# Nanobody substitutions at the surface of a bacterial SH3 domain-containing protein

The target was an SH3 domain-containing protein from unclassified Bacteroidota.

Target sequence: MMDRYITIKPWETNAPYHLELLANDLVQVAEKQPDKPEWKDWIWCHDSINSGWVPKHLIAILNNNTGKVLDNYSAKELSIGAGEVITGIQEYCGWVWSVNDESGEKGWLPEEILLKLSA

Starting nanobody, numbered sequentially along the chain: QVQLVESGGGSAQPGGSLRLSCAVSGSISDILKLGWFRQAPGKQRELVARIDVFSRIINYADSVKGRFTISRDNGWNTVYLQSNSLKPEDSAVYYCNVVVSSGSPFNGLYYWGQGTQVTVSS

Predicted structure:
């Protein structure tokens, strides 16, 4: 069941690119992963032009440098103002994959700027 | 905040070379990526070369592979683009780019220099 939220702060991204992975894609996996608690459930991956954190469970390690993408993934973040209502589709590690119901635009938002609305 | 100043642009003949430099200063902890983008008139800004600081993997646009080399000088916070075998289609404004951590796992914050013009005669 998807939940609705209201934003209590704006969120904005200025990235011209974001990681877009399709199931069965091969990606480069960084040999050394950061030893920090906040990233323990993430894995740093590269496609042909970009890199970033990917939920660890979406990547099957094939060898020391290569992983297989297990399901579609987008690193797109949603730019949004405060006081906007969104629908949360999926949560991961304090982030909510969200849709703006008016525009249909999808993207990640930090849970910390979202107040959950009653169903 | 991060500040970027490009230099080394100018005119070249086909087959010539230019070395672009970018001085990086300011609050430079948590840099994720260092790179060069370019924008020709009427086109969108495109990646030319990028160093991923964490993994140390370097990526090049297909159009410049074998001709361009990105590097950095850790001691001086400078990023270079050695641009060899220049072609008229390499003519563009070249922008230094730094990406720093925003606390988001997905993307960082993008910072840009003012750009330096590279013009290769036809």
């Amino acid at each position: 069941m998807m939940d609705r939220y209201i934003t209590i702060k704006p969120w904005e991204t200025n990235a011209p690119y974001h990681l877009e992975l399709l199931a069965n894609d091969l990606v480069q996996v960084a040999e050394k992963q950061p030893d920090k608690p906040e990233w323990k459930d993430w894995i740093w991956c590269h496609d042909s032009i970009n890199s970033g954190w990917v939920p660890k469970h979406l990547i099957a390690i094939l060898n020391n440098n290569t992983g297989k993408v297990l399901d579609n993934y987008s690193a797109k973040e949603l730019s949004i103002g405060a006081g906007e209502v969104i629908t949360g589709i999926q949560e991961y590690c304090g982030w909510v994959w969200s849709v703006n119901d008016e525009s249909g635009e999808k993207g990640w938002l930090p849970e910390e700027i979202l107040l959950k609305l009653s169903a | 905040q991060v500040q970027l100043v490009e230099s080394g642009g100018g005119s070249a003949q086909p087959g010539g070379s230019l070395r672009l430099s970018c001085a990086v200063s300011g609050s430079i902890s948590d840099i994720l990526k260092l790179g060069w983008f370019r924008q020709a008139p009427g086109k969108q800004r495109e990646l030319v070369a990028r160093i991923d600081v964490f993994s140390r993997i370097i990526n090049y646009a297909d159009s410049v592979k074998g001709r361009f080399t990105i590097s950095r000088d850790n001691g001086w916070n400078t990023v270079y683009l050695q641009s060899n075998s220049l072609k008229p289609e390499d003519s563009a404004v070249y922008y230094c780019n730094v990406v720093v951590s925003s606390g988001s796992p997905f993307n960082g914050l993008y910072y840009w220099g003012q750009g330096t013009q590279v013009t290769v005669s036809s």

All structures and outcomes were predicted by computation and assessed at the interface, not measured.

## The CDR3 loop and the CDR2 edge

The first candidate, P105K with F106W, was predicted to bind far worse than the starting nanobody. Pro105 had nestled among target Trp39, Trp42, Trp53 and Trp95, with Phe106 against Trp42, Tyr73 and Trp108 nearby. No reliable pose emerged, perhaps because this aromatic surface could not accommodate a flexible cation and a larger ring.

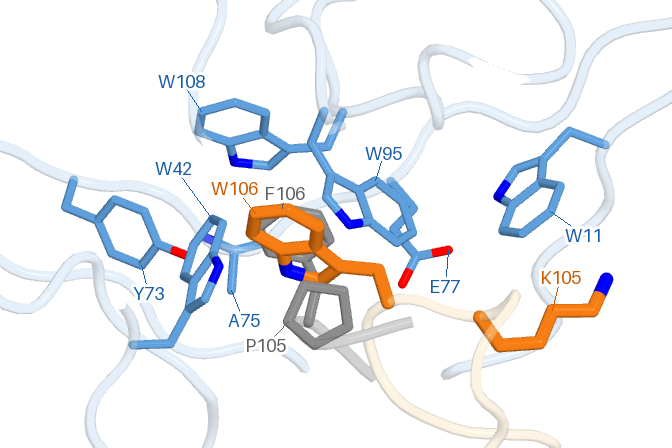
P105K and F106W near target Trp42, Tyr73, Trp95 and Trp108, with old side chains gray, new ones orange and target residues blue. Here and below, any dashes link polar atoms that lie close in one sampled model; a bond that most other predictions lack is treated as absent in the text.

S55N with N107Y also ranked far worse. Ser55 had hydrogen-bonded to target His46, and Asn107 to target Glu77 and the Ala75 backbone. A bulky tyrosine would struggle to reproduce the bonds of a compact amide, but the pose was too uncertain to test that idea. The starting design remained the current lead.

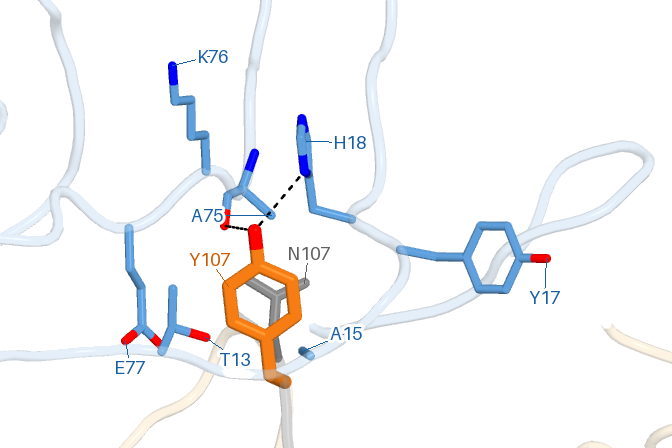
N107Y near target Ala15, Ala75 and Glu77.

F54I with L109Y was predicted to improve binding, and both substitutions were carried forward. Ile54 lay against target Pro34 and Trp44, as phenylalanine had, suggesting that an aliphatic group sufficed. Tyr109 rested on target Asn14, which leucine had only grazed, and binder Lys33 gained contact with target Trp44.

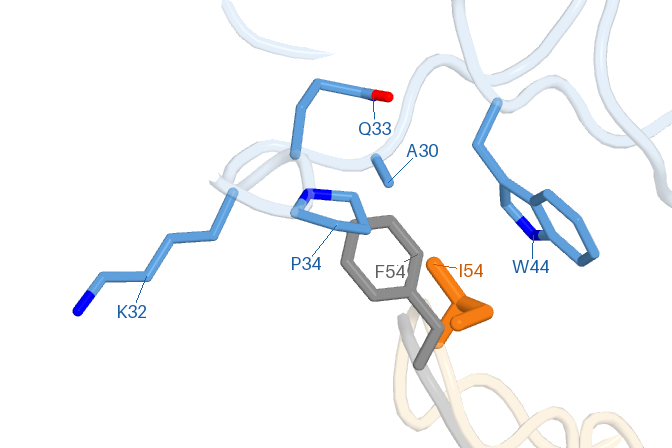
F54I beside target Pro34 and Trp44.

## CDR1 and CDR2 around target Trp44 and His46

L32Y with S55V ranked better again and became the current lead. Leu32 had lacked a stable contact in the preceding lead, whereas Tyr32 packed against target Trp44 and Trp53 and hydrogen-bonded to the latter. Val55 gave up serine's bond to target His46 but reached target Val29 and Ala30. Added packing at either site may have helped.

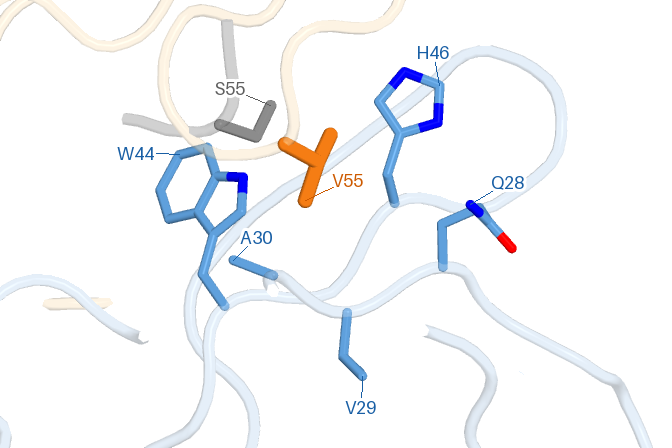
S55V beside target Val29, Ala30 and His46.

V55T with S101K was predicted to bind worse and was set aside. Thr55 lost touch with target Val29. Lys101, replacing a serine with no lasting contact, formed a salt bridge with target Glu38 and lay on target Trp39. However, the backbone hydrogen bond between binder Pro105 and target Trp53 disappeared, so the new ion pair may have come at the expense of CDR3 seating.

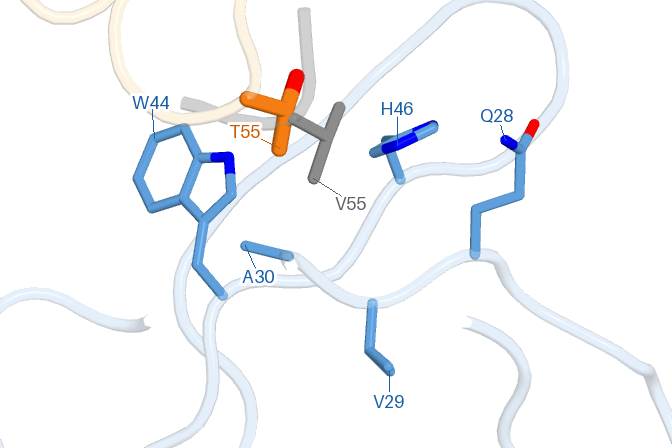
V55T near target Val29, Ala30 and His46.

R50T with V55P was far less likely to bind, by the model. Thr50 could not replace arginine's hydrogen bond to the target Ile49 backbone, and Pro55 left target Val29 and His46 for Pro34 and Trp44. Binder Tyr32 also lost target Trp53, and binder Asp30 its salt bridge to target Lys36, suggesting a disturbance extending into CDR1.

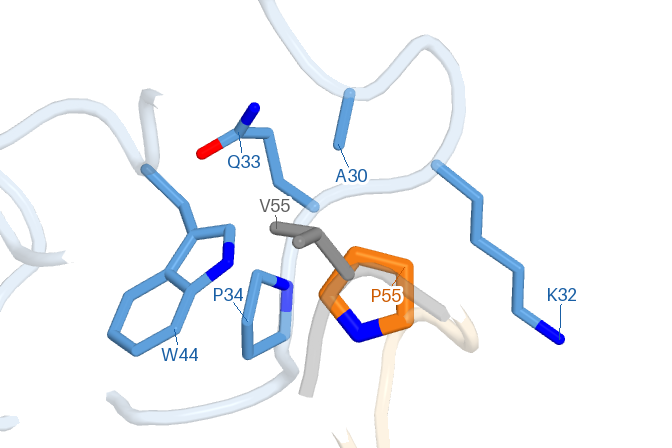
V55P near target Ala30, Pro34 and Trp44, with the old binder superposed on the new pose.

Y32D with Y109F ranked worse than the current lead. Phe109 preserved the contact with target Asn14, but Asp32 merely brushed target Trp44 and no longer engaged Trp53. A small carboxylate is a poor substitute for a ring against tryptophans, making position 32 the likelier cause.

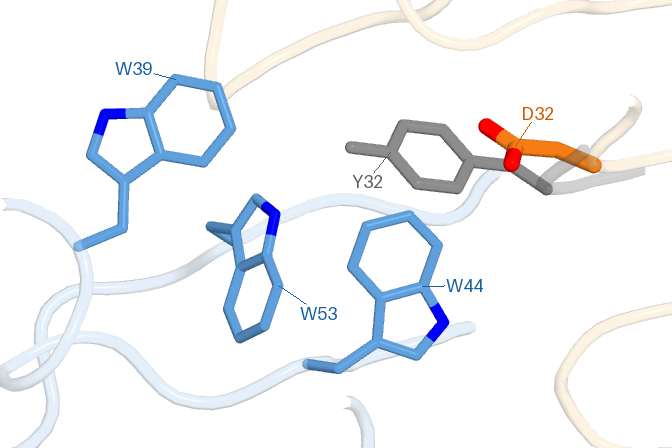
Y32D near target Trp39, Trp44 and Trp53.

K33V with V55T was predicted to bind better and became the current lead. Val33 surrendered lysine's hydrogen bond to the target Ser51 backbone, while binder Arg50 gained a bond to Ser51 and packed on target Ile49. This time Thr55 retained target Val29 and Ala30 and also hydrogen-bonded to His46, combining valine's branched shape with serine's hydroxyl. Since V55T had earlier accompanied a decline, its effect could not be separated from its partner's.

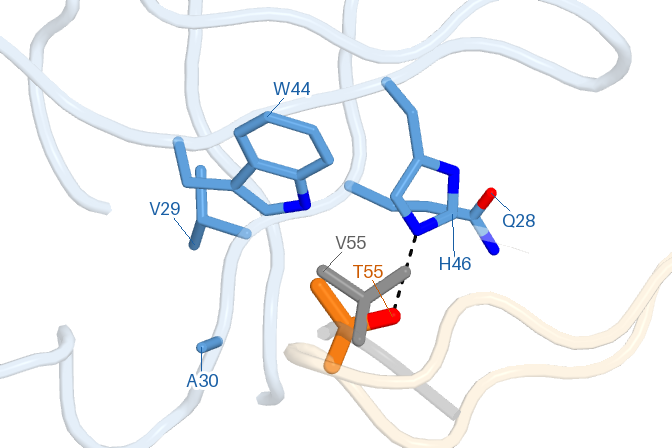
V55T among target Val29, Ala30 and His46.

## The polar contacts of CDR2 and the tryptophan cluster

R50N with G108Q ranked far worse. Arg50 had hydrogen-bonded to target His46, Ser51 and the Ile49 backbone, whereas the shorter Asn50 scarcely reached Ile49. Gly108 had skimmed target Thr13 to Ala15, but in a shifted pose Gln108 lay loosely near target Trp44 and Trp53. Both lost reach and added bulk were plausible causes.

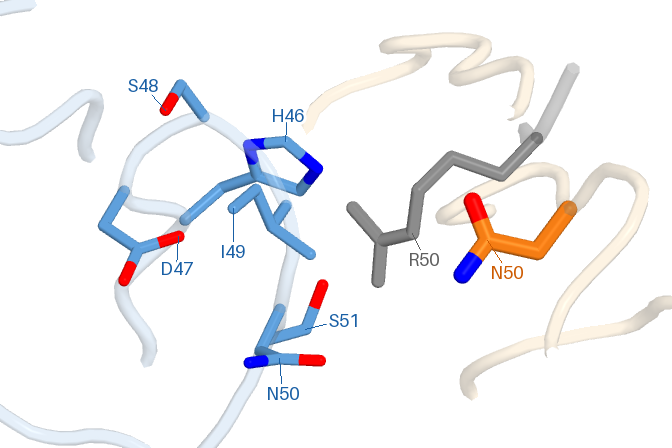
R50N near target His46, Ile49 and Ser51.

D30Y with P105I was predicted to impair binding severely. Tyr30 traded the salt bridge with target Lys36 for packing on Lys36 and Pro34. Ile105 left the tryptophan cluster for target Trp11 and lost the backbone bond to Trp53. Hydrophobicity alone apparently could not replace proline's compact, rigid ring.

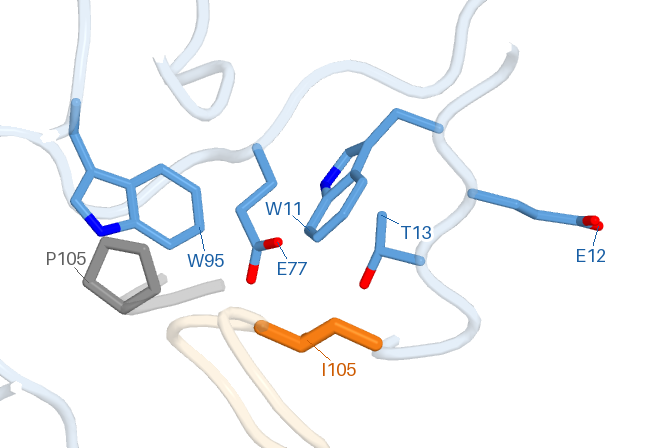
P105I near target Trp11 and Trp95, with the old binder superposed on the new pose.

R50Q with D52I was also predicted to bind far worse. Gln50 made only glancing contact with target Ser51 and none of arginine's hydrogen bonds. Asp52 had bonded to target Trp44 and Ser51, while nonpolar Ile52 could only lean on Trp44. Together, the substitutions stripped CDR2 of much of its polar attachment.

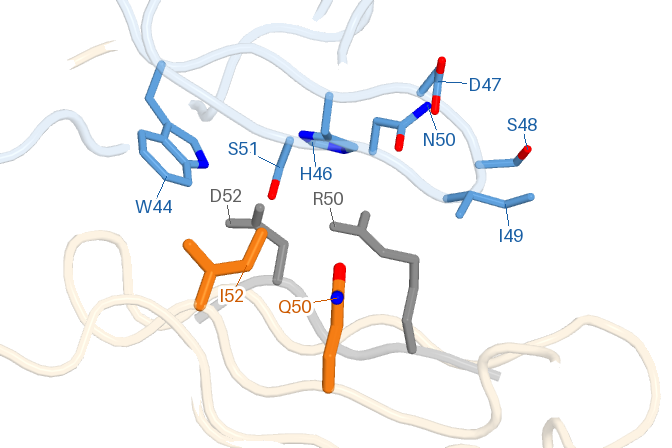
R50Q and D52I near target Trp44, His46, Ile49 and Ser51.

Y32H with Y109R ranked far below the current lead. His32 kept neither tyrosine's packing on target Trp44 nor its bond to Trp53, and Arg109 hardly met target Asn14. Both sites seemed better served by a broad, uncharged ring.

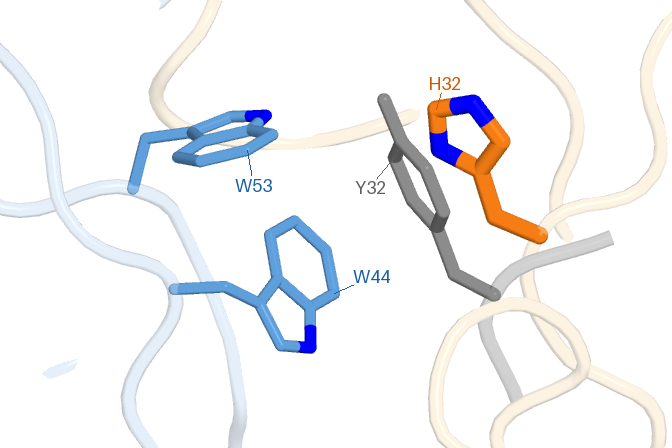
Y32H near target Trp44 and Trp53.

T55S with S104R made binding far less likely, by the model. Ser55 kept the bond to target His46 but, lacking threonine's methyl group, lost Val29. Ser104 had bonded to target Glu77 and rested on Trp95. Despite its complementary charge, Arg104 did not pair with Glu77 and only skirted target Trp11 and Trp39. Binder Pro105 also lost its backbone bond, suggesting that arginine was too large here.

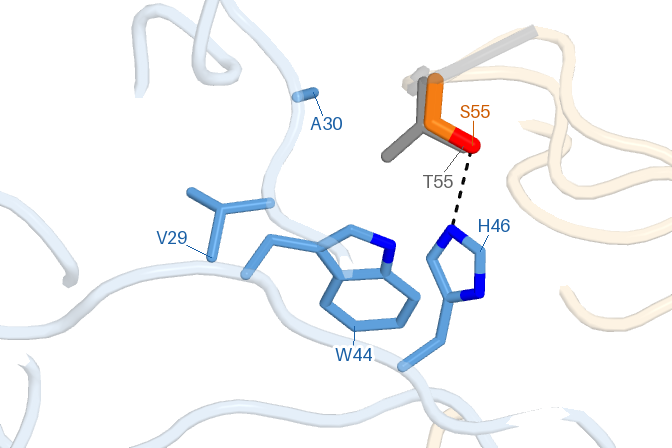
T55S beside target Val29, Ala30 and His46.

## The CDR3 flank and neighbouring CDR2 positions

G108H with Y110V ranked far worse. His108 found contact with target Trp44, which glycine had lacked. Tyr110, however, had covered target Ala15, Pro16 and Tyr17 and bonded through its backbone to Asn14, and Val110 retained only Pro16. The new contact apparently did not compensate.

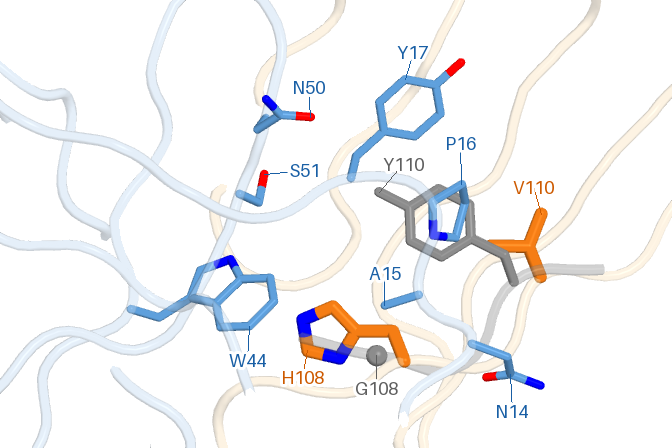
G108H and Y110V near target Asn14, Ala15, Pro16, Tyr17 and Trp44.

For D52T with Y110F, predicted binding was again much poorer. Phe110 preserved most of tyrosine's contacts, losing only target Tyr17. Thr52 touched target His46 but lost the bonds to Trp44 and Ser51, and binder Ile54 slipped off Trp44. The contacts pointed more toward position 52, without isolating it.

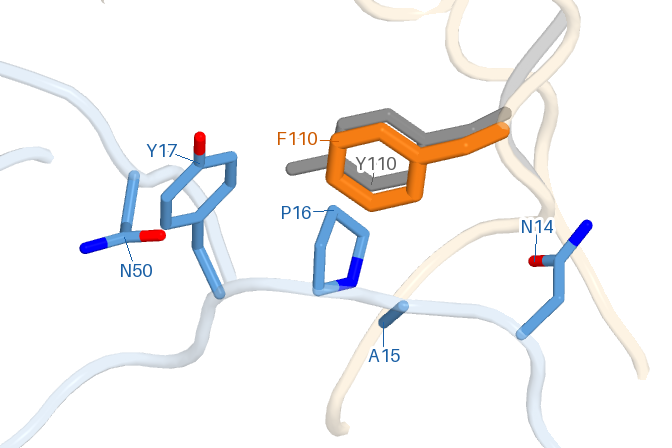
Y110F near target Ala15, Pro16 and Tyr17.

D52E with P105I was predicted to bind far worse. Glu52 kept the charge and the bond to target Ser51 but lost Trp44 and His46, suggesting that length mattered too. Ile105 again failed to take proline's place, only brushing target Trp11, Trp39 and Trp95.

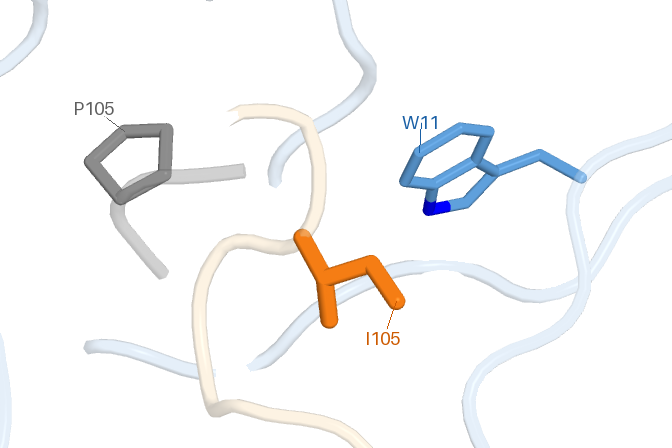
P105I near target Trp11, with the old binder superposed on the new pose.

I57V with G108R likewise ranked far worse. The shorter Val57 kept target His46 but lost Gln28. Arg108, like glycine, made only faint contacts, while binder Tyr32, Asp52 and Thr55 each lost an interaction. These scattered changes did not clearly explain so large a decline.

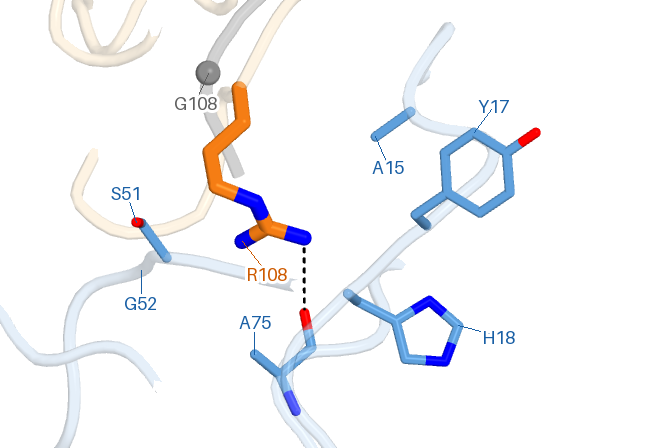
G108R near target Ala15, Tyr17 and Ala75.

## The interface as a whole

The best design was the lead established by K33V with V55T. Relative to the start it carried L32Y, K33V, F54I, S55T and L109Y, and it ranked far better, with a confidently predicted interface.

Final sequence: QVQLVESGGGSAQPGGSLRLSCAVSGSISDIYVLGWFRQAPGKQRELVARIDVITRIINYADSVKGRFTISRDNGWNTVYLQSNSLKPEDSAVYYCNVVVSSGSPFNGYYYWGQGTQVTVSS

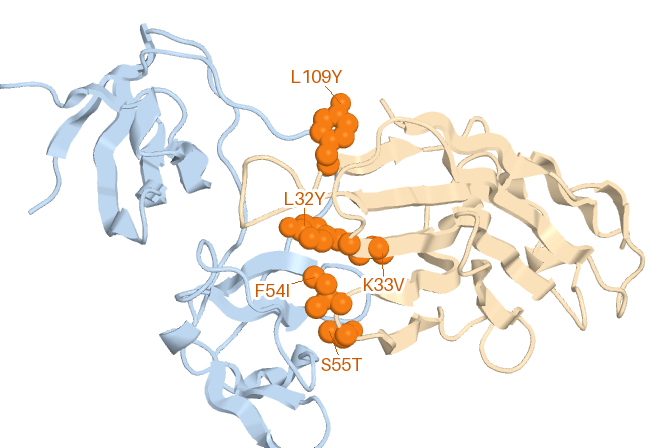
The final complex, with the target pale blue, the binder pale orange and side chains differing from the start as orange spheres.

Because substitutions came in pairs, individual preferences remained inferences. In CDR3, the predictions favored rigid Pro105 and aromatic Phe106 against the target's tryptophans, flanked by small polar Ser104 and Asn107 bonding to target Glu77. They also favored glycine at 108 and the rings of Tyr109 and Tyr110 along target Asn14 to Tyr17.

In CDR2, they favored long Arg50 and short, acidic Asp52 for hydrogen bonding around target Trp44, His46 and Ser51. Branched Ile54, Thr55 and Ile57 supplied the surrounding packing, with threonine also bonding to target His46. In CDR1, they favored Tyr32 against target Trp44 and Trp53 and retained Asp30 opposite target Lys36, while binder position 33 needed no lysine.

The predictions argued against replacing binder Pro105 or Asp52, shortening Arg50, shrinking Tyr32, or adding bulk at 104, 107 or 108. They also discouraged long cationic side chains in CDR3, since every candidate that introduced one ranked below its lead.